Side-chain replacements at a nanobody interface with TrbM

The surface that the nanobody covered on TrbM, a protein from Gammaproteobacteria, centred on a helix with charged side chains at one end and hydrophobic ones farther along. A stretch rich in glycine, serine and threonine adjoined this helix, and an acidic loop completed the site.

The target sequence was: MKKTLLSTAFLCITASVSVPAQADNACKVVICLFGKMTGTSGGAGCHSAEKQFFSLNAFKKREHFNPAKTFALRQAFLGECIEADPATVSQVLSQFGRIRG

The starting binder, a 116-residue nanobody (VHH), was: EVQLVESGGGQVETGGSLRLSCQASGSTDSIAFEAWFRQRPGKEREFVATIFVGNGITTYGSSVKGRFTISRDNAKSTVYLQMNSLKPEDTAVYYCYATSSGGESWGQGTQVTVSS

Backbone model:
Amino acid sequence: MKKTLLSTAFLCITASVSVPAQADNACKVVICLFGKMTGTSGGAGCHSAEKQFFSLNAFKKREHFNPAKTFALRQAFLGECIEADPATVSQVLSQFGRIRG
Amino acid sequence: EVQLVESGGGQVETGGSLRLSCQASGSTDSIAFEAWFRQRPGKEREFVATIFVGNGITTYGSSVKGRFTISRDNAKSTVYLQMNSLKPEDTAVYYCYATSSGGESWGQGTQVTVSS
């Protein structure tokens, strides 16, 4: 009895793409905001990352901006970049974590 | 637009060293920063190191800081990753990344395998 396991040469196809990893997206945000903090441009590739970060805004009742909750949201988001240097993340949040985007 | 080609991957023993290169071509004058990411087996892609072209500032992933050094030859539009004191957990596909006026670009990746 021949078992033809054509182990499907999956041509490595996983082209069905899996969503790009969320962790590398948060890491791009950390990088782009760190560059902004040090006074350098991250270029057009950072526009989306900056928008994403500054779009994280929390509000109290009646849509009053809440800086403390905004900081918490942004801290949680940057924490998705597990490899980020904690000092870098802390500096970014110190400068940008509480400002309305 | 920018195209990125990595080289320098291979197999090395624990404690060894490798140097990765990433050659950029195309609209390279518009590159704002370059970085290395890696994807370890069974894990999501993760940050390794970055260098900003404008001011030369670097930052590193916490697991590689002190062992890896990113550098750039601006004249050649080439970024390097010097990897020292390699560990089995550094086994991954390493990807070069750049941002430019055309957005972002990724290389195809180069395999690094660290044997015990």

Residues were numbered sequentially along each chain, without an antibody numbering scheme. All structures and changes in binding came from computational modelling, and none was measured.

In the starting model, binder Phe33, Phe37, Phe47, Thr50 and Phe52 gathered around target Ile31. Binder Arg45, Lys65 and Glu104 formed salt bridges with target Asp24, Asp85 and Lys28, respectively, so the framework took part alongside the binding loops (CDR1 to CDR3). In each round, a script made replacements in the best design so far, called the working design, and the variant was compared with it.

In round 1, Thr99→Phe yielded a far looser predicted binder of TrbM. The CDR3 threonine had lain against target Gly45 and hydrogen-bonded to the backbone of Gly42. Phenylalanine reached target Lys28, Gly45 and Cys46, but the hydrogen bond disappeared and binder Phe33 and Phe37 lost some of their packing. The ring may have been too bulky to fit without disturbing the rest of the interface. The starting sequence remained the working design.

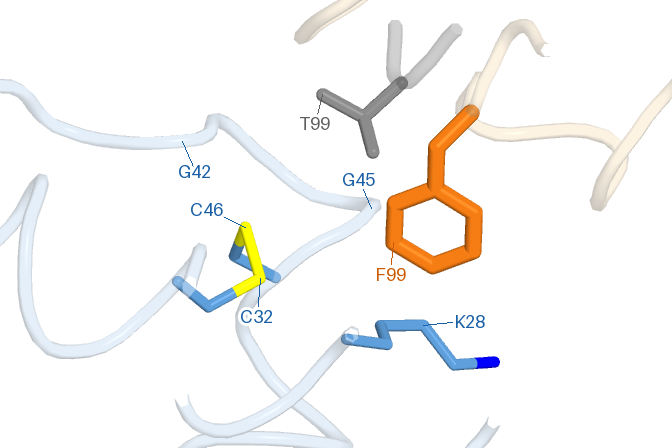
Thr99→Phe near target Lys28, Gly42, Gly45 and Cys46, with the old side chain in gray, the new one in orange and target residues in blue. Only one of the repeated predictions is pictured each time, with dashes for its possible hydrogen bonds; the discussion ignores those that don't recur across predictions.

For predicted binding, Ala32→Ser/Phe52→Gln in round 2 was beneficial. In CDR1, alanine had rested on target Gly42, whereas serine hydrogen-bonded to the backbone of Ser41. In CDR2, phenylalanine had covered target Ile31, Gly35 and Thr40; glutamine hydrogen-bonded to Thr38 and Thr40, while binder Phe33 picked up contact with target Gly35 and Thr40. Polar side chains plausibly suited the hydroxyls and exposed backbone of this stretch, although neither replacement could be credited separately. Both were carried forward.

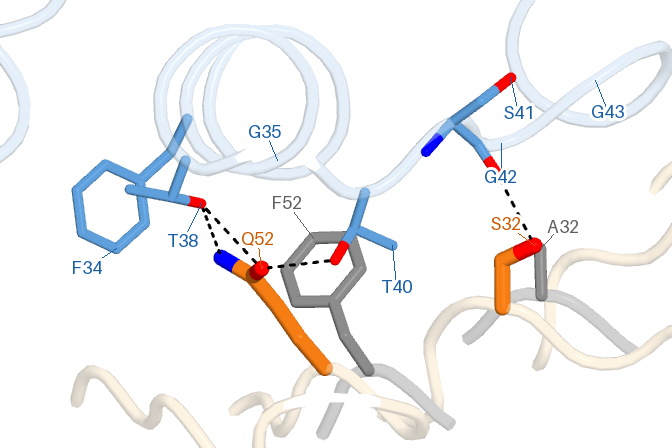
Ala32→Ser/Phe52→Gln beside target Gly35, Thr38, Thr40, Ser41 and Gly42.

In round 3, Thr50→Lys was predicted to make the binder stick far less tightly. The CDR2 threonine had sat against target Ile31, and the variant could not be placed reliably on the target. A long, charged side chain was probably hard to accommodate against that hydrophobic residue, and threonine was kept.

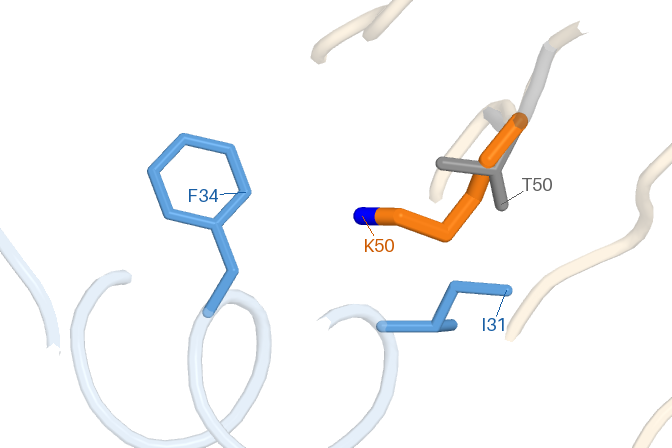
Thr50→Lys laid onto the earlier design's pose, near target Ile31 and Phe34.

Set against Ser32→Asn/Tyr97→Val in round 4, the working design was by far the better predicted binder. Binder Ser32 had bonded to the backbone of target Ser41, and Tyr97 in CDR3 had lain against target Lys28 in the starting model. The variant had no dependable binding geometry, so its contacts could not show whether the larger residue at 32 or the smaller one at 97 was responsible. Neither was retained.

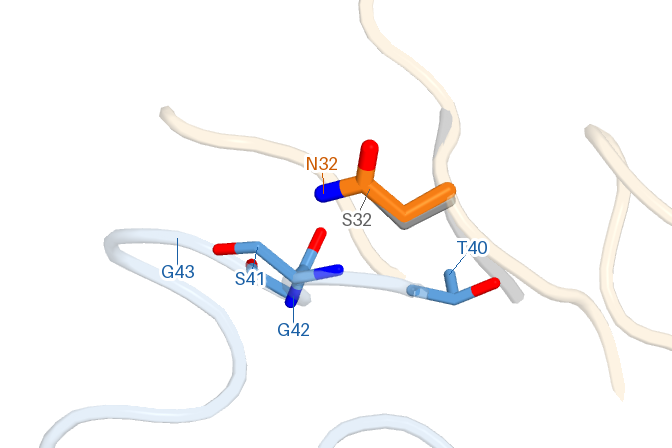
Ser32→Asn superimposed on the earlier pose, beside target Thr40, Ser41, Gly42 and Gly43.

Glu104→Asp, applied in round 5, yielded a tighter binder in the model. The shorter CDR3 side chain preserved the salt bridge to target Lys28 and now also packed against that lysine. Elsewhere, binder Glu44 and Glu46 met target Ile82, and binder Phe47 formed a backbone hydrogen bond with it while leaving target Cys27 and Ile31. Binder Arg45 lost its packing against target Asp24. The shorter acid may have allowed a better overall seating, and it joined the working design.

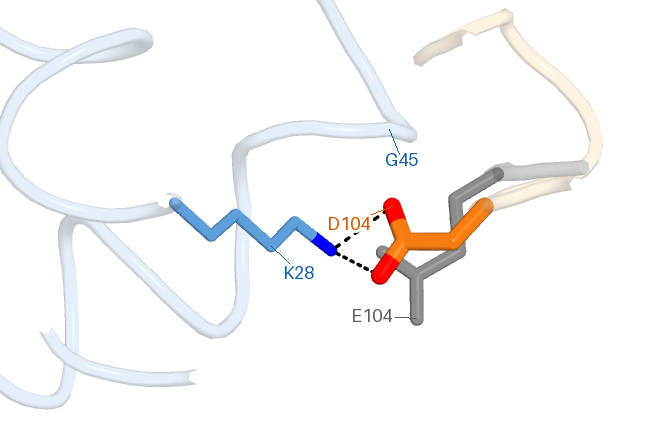
Glu104→Asp with target Lys28 and Gly45.

In round 6, Thr99→Ile was beneficial for computed binding. Threonine by then touched only target Gly45, whereas isoleucine also reached Lys28, Ile31 and Cys46, with no losses elsewhere. Isoleucine branches like threonine but is nonpolar and somewhat larger, so it appeared to fill this hydrophobic space without the disruption that had accompanied phenylalanine. It was adopted.

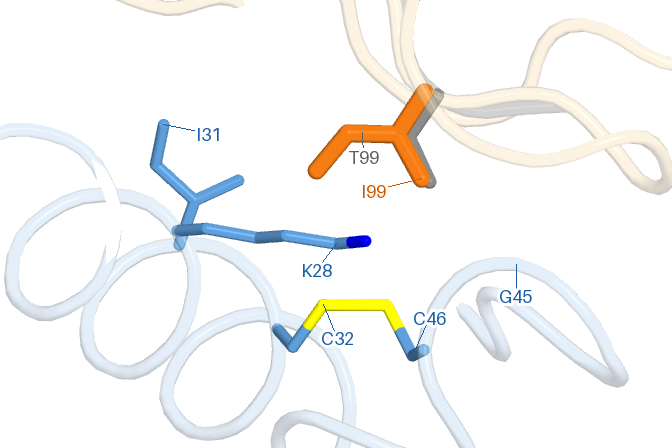
Thr99→Ile among target Lys28, Ile31, Cys32, Gly45 and Cys46.

With Gly103→Thr in round 7, the binder was expected to stick about as before. The CDR3 glycine had only grazed target Gly45, and threonine found no consistent partner. Binder Ile57 gained contact with target Phe34, but without evident benefit, and the working design kept its glycine.

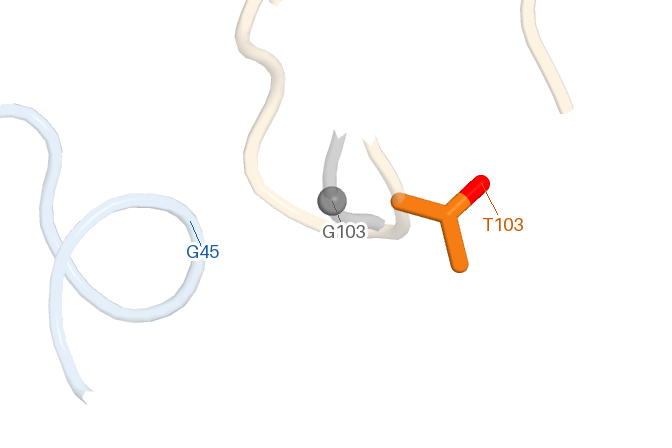
Gly103→Thr near target Gly45.

Round 8 tested Ile99→Glu, which left the working design much the better predicted binder. Isoleucine had nestled among target Lys28, Ile31, Gly45 and Cys46, while glutamate gave no trustworthy complex. Despite the nearby lysine, stripping water from a carboxylate to bury it in this largely nonpolar space was probably too costly.

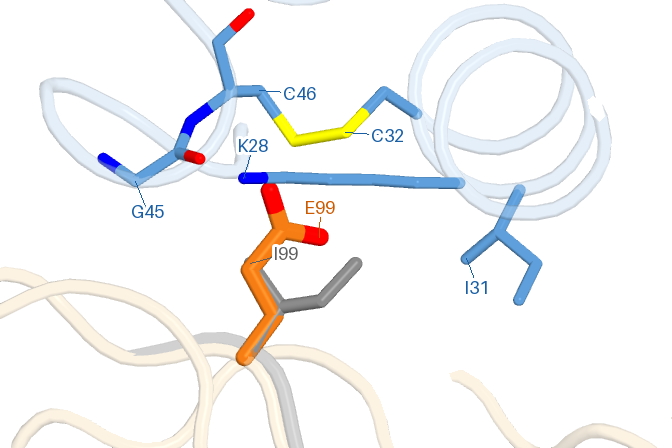
Ile99→Glu laid onto the earlier pose, among target Lys28, Ile31, Gly45 and Cys46.

In round 9, Phe33→His/Asp104→Trp yielded a much looser modelled binder. Binder Phe33 in CDR1 had spanned target Ile31, Cys32, Gly35, Thr40 and Cys46, and binder Asp104 had paired with target Lys28. The variant sat differently: histidine lay against target Ile31 and Phe34 and hydrogen-bonded to Thr88, while tryptophan lay along target Ser41 to Gly43. Losing a hydrophobic anchor and a salt bridge together may have undone the original orientation, but their effects could not be separated. The pair was discarded.

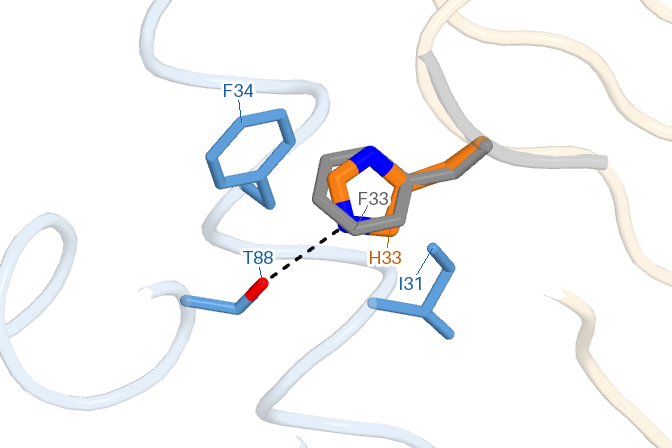
Phe33→His near target Ile31, Phe34 and Thr88, with the old binder laid onto the new pose.

For predicted affinity, Ser32→Gly in round 10 was essentially neutral. Glycine gave up the hydrogen bond to target Ser41 and merely brushed that loop. However, binder Phe33 gained contact with target Ser41, and binder Ser100 formed a backbone hydrogen bond with target Gly45, which perhaps compensated. The serine hydroxyl thus seemed dispensable, though serine stayed in the working design.

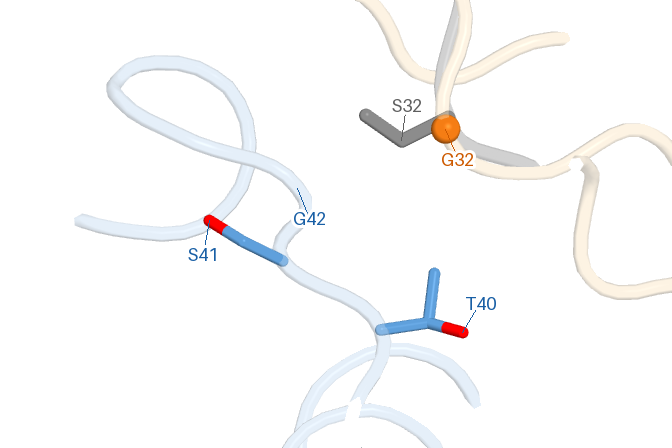
Ser32→Gly beside target Thr40, Ser41 and Gly42.

In round 11, Ala35→Val left the binder sticking about as tightly as before in the model. The CDR1 alanine had scarcely reached target Ile31; valine packed against it, but binder Thr59 lost contact with target Thr88. The gain and loss may have offset each other, and valine was not taken forward.

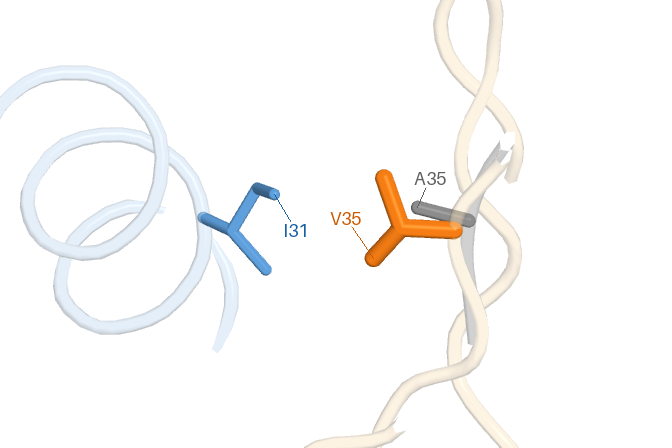
Ala35→Val next to target Ile31.

With Ser100→Ala/Ser101→Gly in round 12, the working design was roughly matched as a predicted binder. Before and after, these CDR3 positions only skimmed the target around Ala44 and Gly45. Their hydroxyls apparently contributed little, and the working design was unchanged.

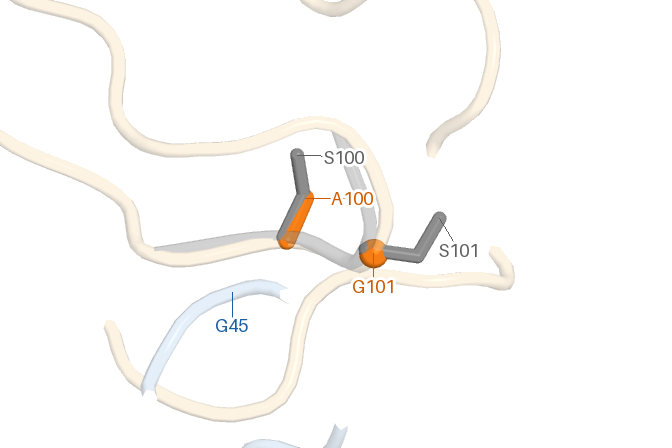
Ser100→Ala/Ser101→Gly near target Gly45.

Ser100→Asn/Asp104→Phe, applied in round 13, yielded a far weaker predicted binder. Binder Ser100 had been marginal beside target Gly45, whereas binder Asp104 had held target Lys28 by both charge and packing. No reliable arrangement emerged for the variant. Loss of the acid was the likelier cause, though it was not isolated, and both replacements were dropped.

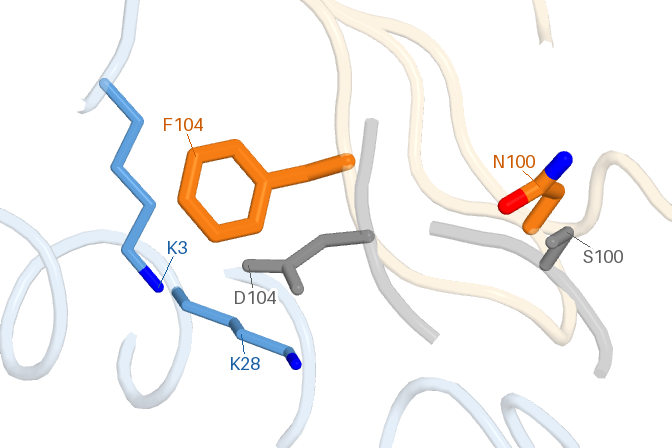
Ser100→Asn/Asp104→Phe with target Lys3 and Lys28.

In round 14, Thr50→Arg/Ile99→Lys was strongly detrimental to computed binding. Both outgoing residues had touched target Ile31, and the variant could not be positioned with confidence. The replacements put long, positive side chains where the binder had faced hydrophobic surface, with position 99 also close to target Lys28. Either might have been enough to spoil the fit, and neither was kept.

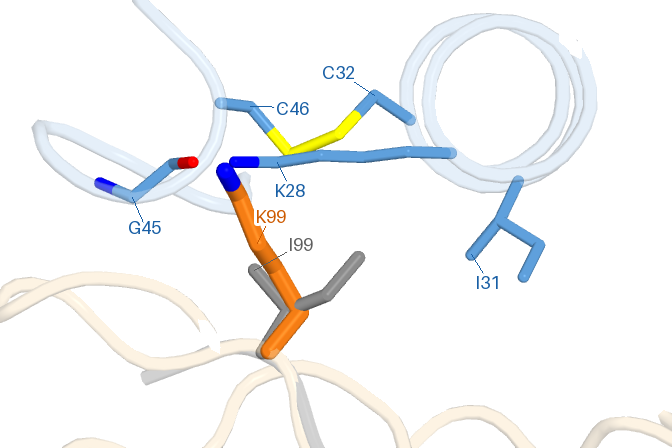
Ile99→Lys superimposed on the earlier pose, among target Lys28, Ile31, Gly45 and Cys46.

In round 15, Ile57→Thr was predicted to leave the binder sticking much as before. The CDR2 isoleucine had rested against target Thr38, while threonine made only glancing contact with target Phe34. The lost packing therefore seemed to matter little, but with no gain the working design retained isoleucine.

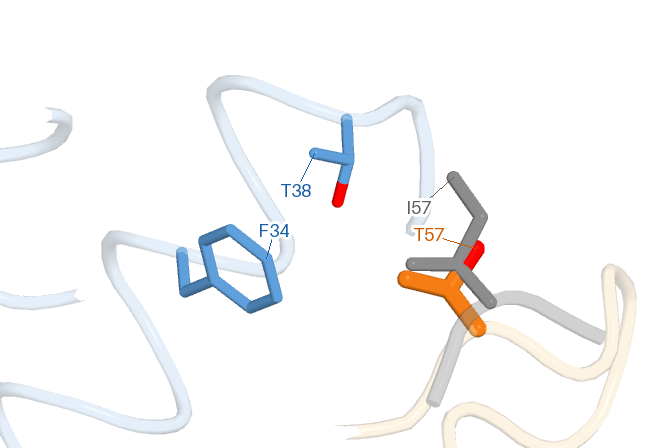
Ile57→Thr near target Phe34 and Thr38.

Compared with Ile57→Val/Asp104→Pro in round 16, the working design remained by far the stronger modelled binder. The outgoing residues had contacted target Thr38 and Lys28, respectively, and the variant lacked a credible bound structure. Because position 57 had just tolerated a smaller residue, suspicion fell on proline, which removed the charge and could also have constrained the CDR3 backbone.

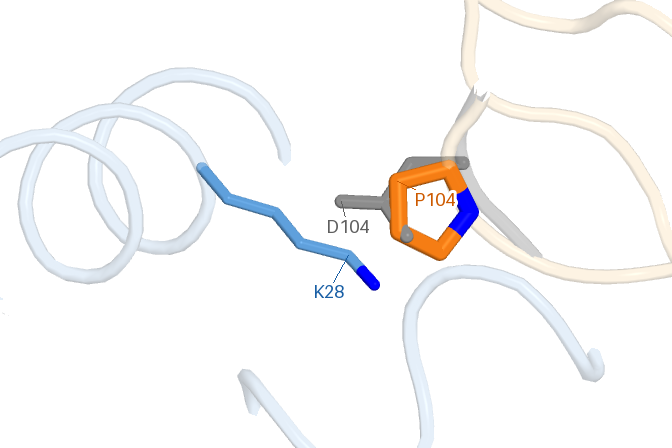
Asp104→Pro laid onto the earlier pose, beside target Lys28.

In round 17, Ser32→Ala/Asp104→Ser yielded a much looser predicted binder. The pair removed the hydroxyl that had bonded to target Ser41 and the carboxylate that had paired with target Lys28, and the variant's placement was uncertain. Alanine at 32 had been present at the start and glycine had been tolerated, which pointed to position 104 without proving it. Even a small polar residue seemed a poor substitute for the acid, and the pair was rejected.

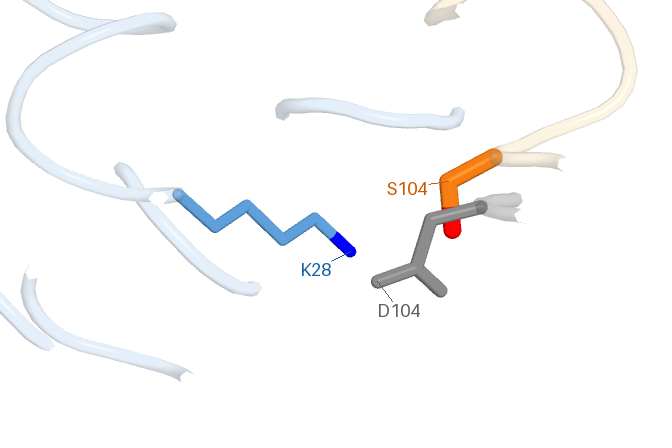
Asp104→Ser overlaid on the earlier pose, with target Lys28.

For modelled binding, Ile57→Thr/Ile99→Lys in round 18 was severely detrimental. The isoleucines had packed against target Thr38 and the patch around target Ile31, respectively, and no well-defined complex was obtained without them. Since Ile57→Thr alone had been neutral, lysine was the probable cause. Together with the glutamate result, this suggested that position 99 tolerated neither sign of charge. The working design stood.

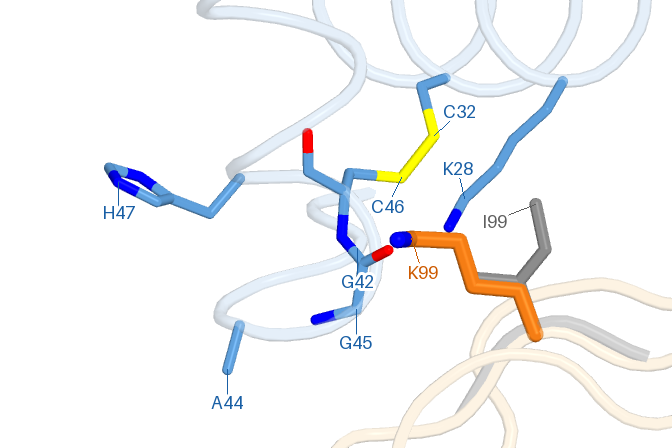
Ile99→Lys laid onto the earlier pose, near target Lys28, Cys32, Gly45 and Cys46.

In round 19, Ile57→Val/Thr59→Leu was expected to leave the binder holding on about as before. Valine gave up target Thr38 and only approached Phe34, while leucine, also in CDR2, lay against target Phe34 and Thr88 just as threonine had. The salt bridge from binder Lys65 to target Asp85 disappeared without an evident net penalty. The more hydrophobic residue at 59 found no new partner, and the pair was not adopted.

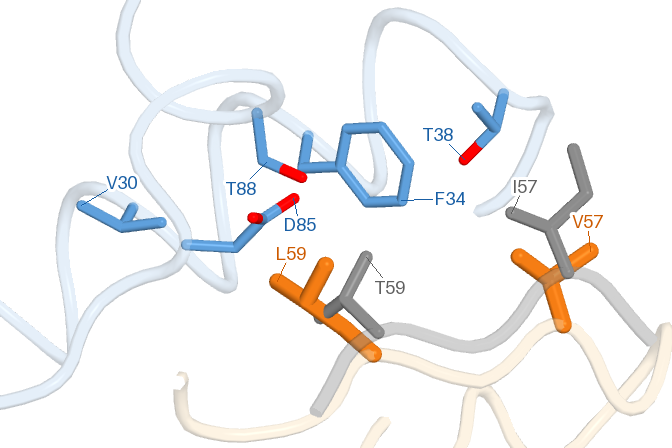
Ile57→Val/Thr59→Leu near target Phe34, Thr38, Asp85 and Thr88.

The best design overall was therefore the one reached in round 6, carrying Ala32→Ser/Phe52→Gln/Thr99→Ile/Glu104→Asp. It was predicted to bind far better than the starting nanobody, and its interface was modelled with confidence.

Its sequence was: EVQLVESGGGQVETGGSLRLSCQASGSTDSISFEAWFRQRPGKEREFVATIQVGNGITTYGSSVKGRFTISRDNAKSTVYLQMNSLKPEDTAVYYCYAISSGGDSWGQGTQVTVSS

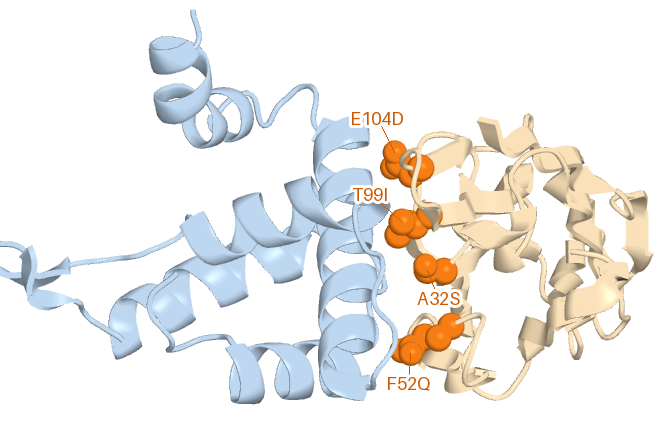
The whole final complex, with TrbM in pale blue, the binder in pale orange and the side chains that differ from the start as orange spheres.

Taken together, the predictions favored an uncharged, largely hydrophobic centre over target Ile31, built from binder Phe33, Thr50 and Ile99. At position 99, a branched aliphatic side chain did better than threonine, whereas an aromatic ring did far worse. Beside this centre, they favored an acid at binder position 104 to meet target Lys28, with aspartate preferred to glutamate. Every variant lacking that acid fared far worse, although each also carried a second replacement. Along target Thr38 to Ser41, they favored the hydrogen-bonding pair of binder Gln52 and Ser32, with glycine an acceptable alternative at 32.

Framework contacts with target Asp24, Ile82 and Glu83 completed the modelled interface, but the binder residues making them were never varied. Binder positions 35, 57, 59, 100, 101 and 103 accepted modest changes without predicted gain. The changes that the predictions argued against were charge or aromatic bulk at 99, a long basic side chain at 50, and combinations that gave up the acid at 104.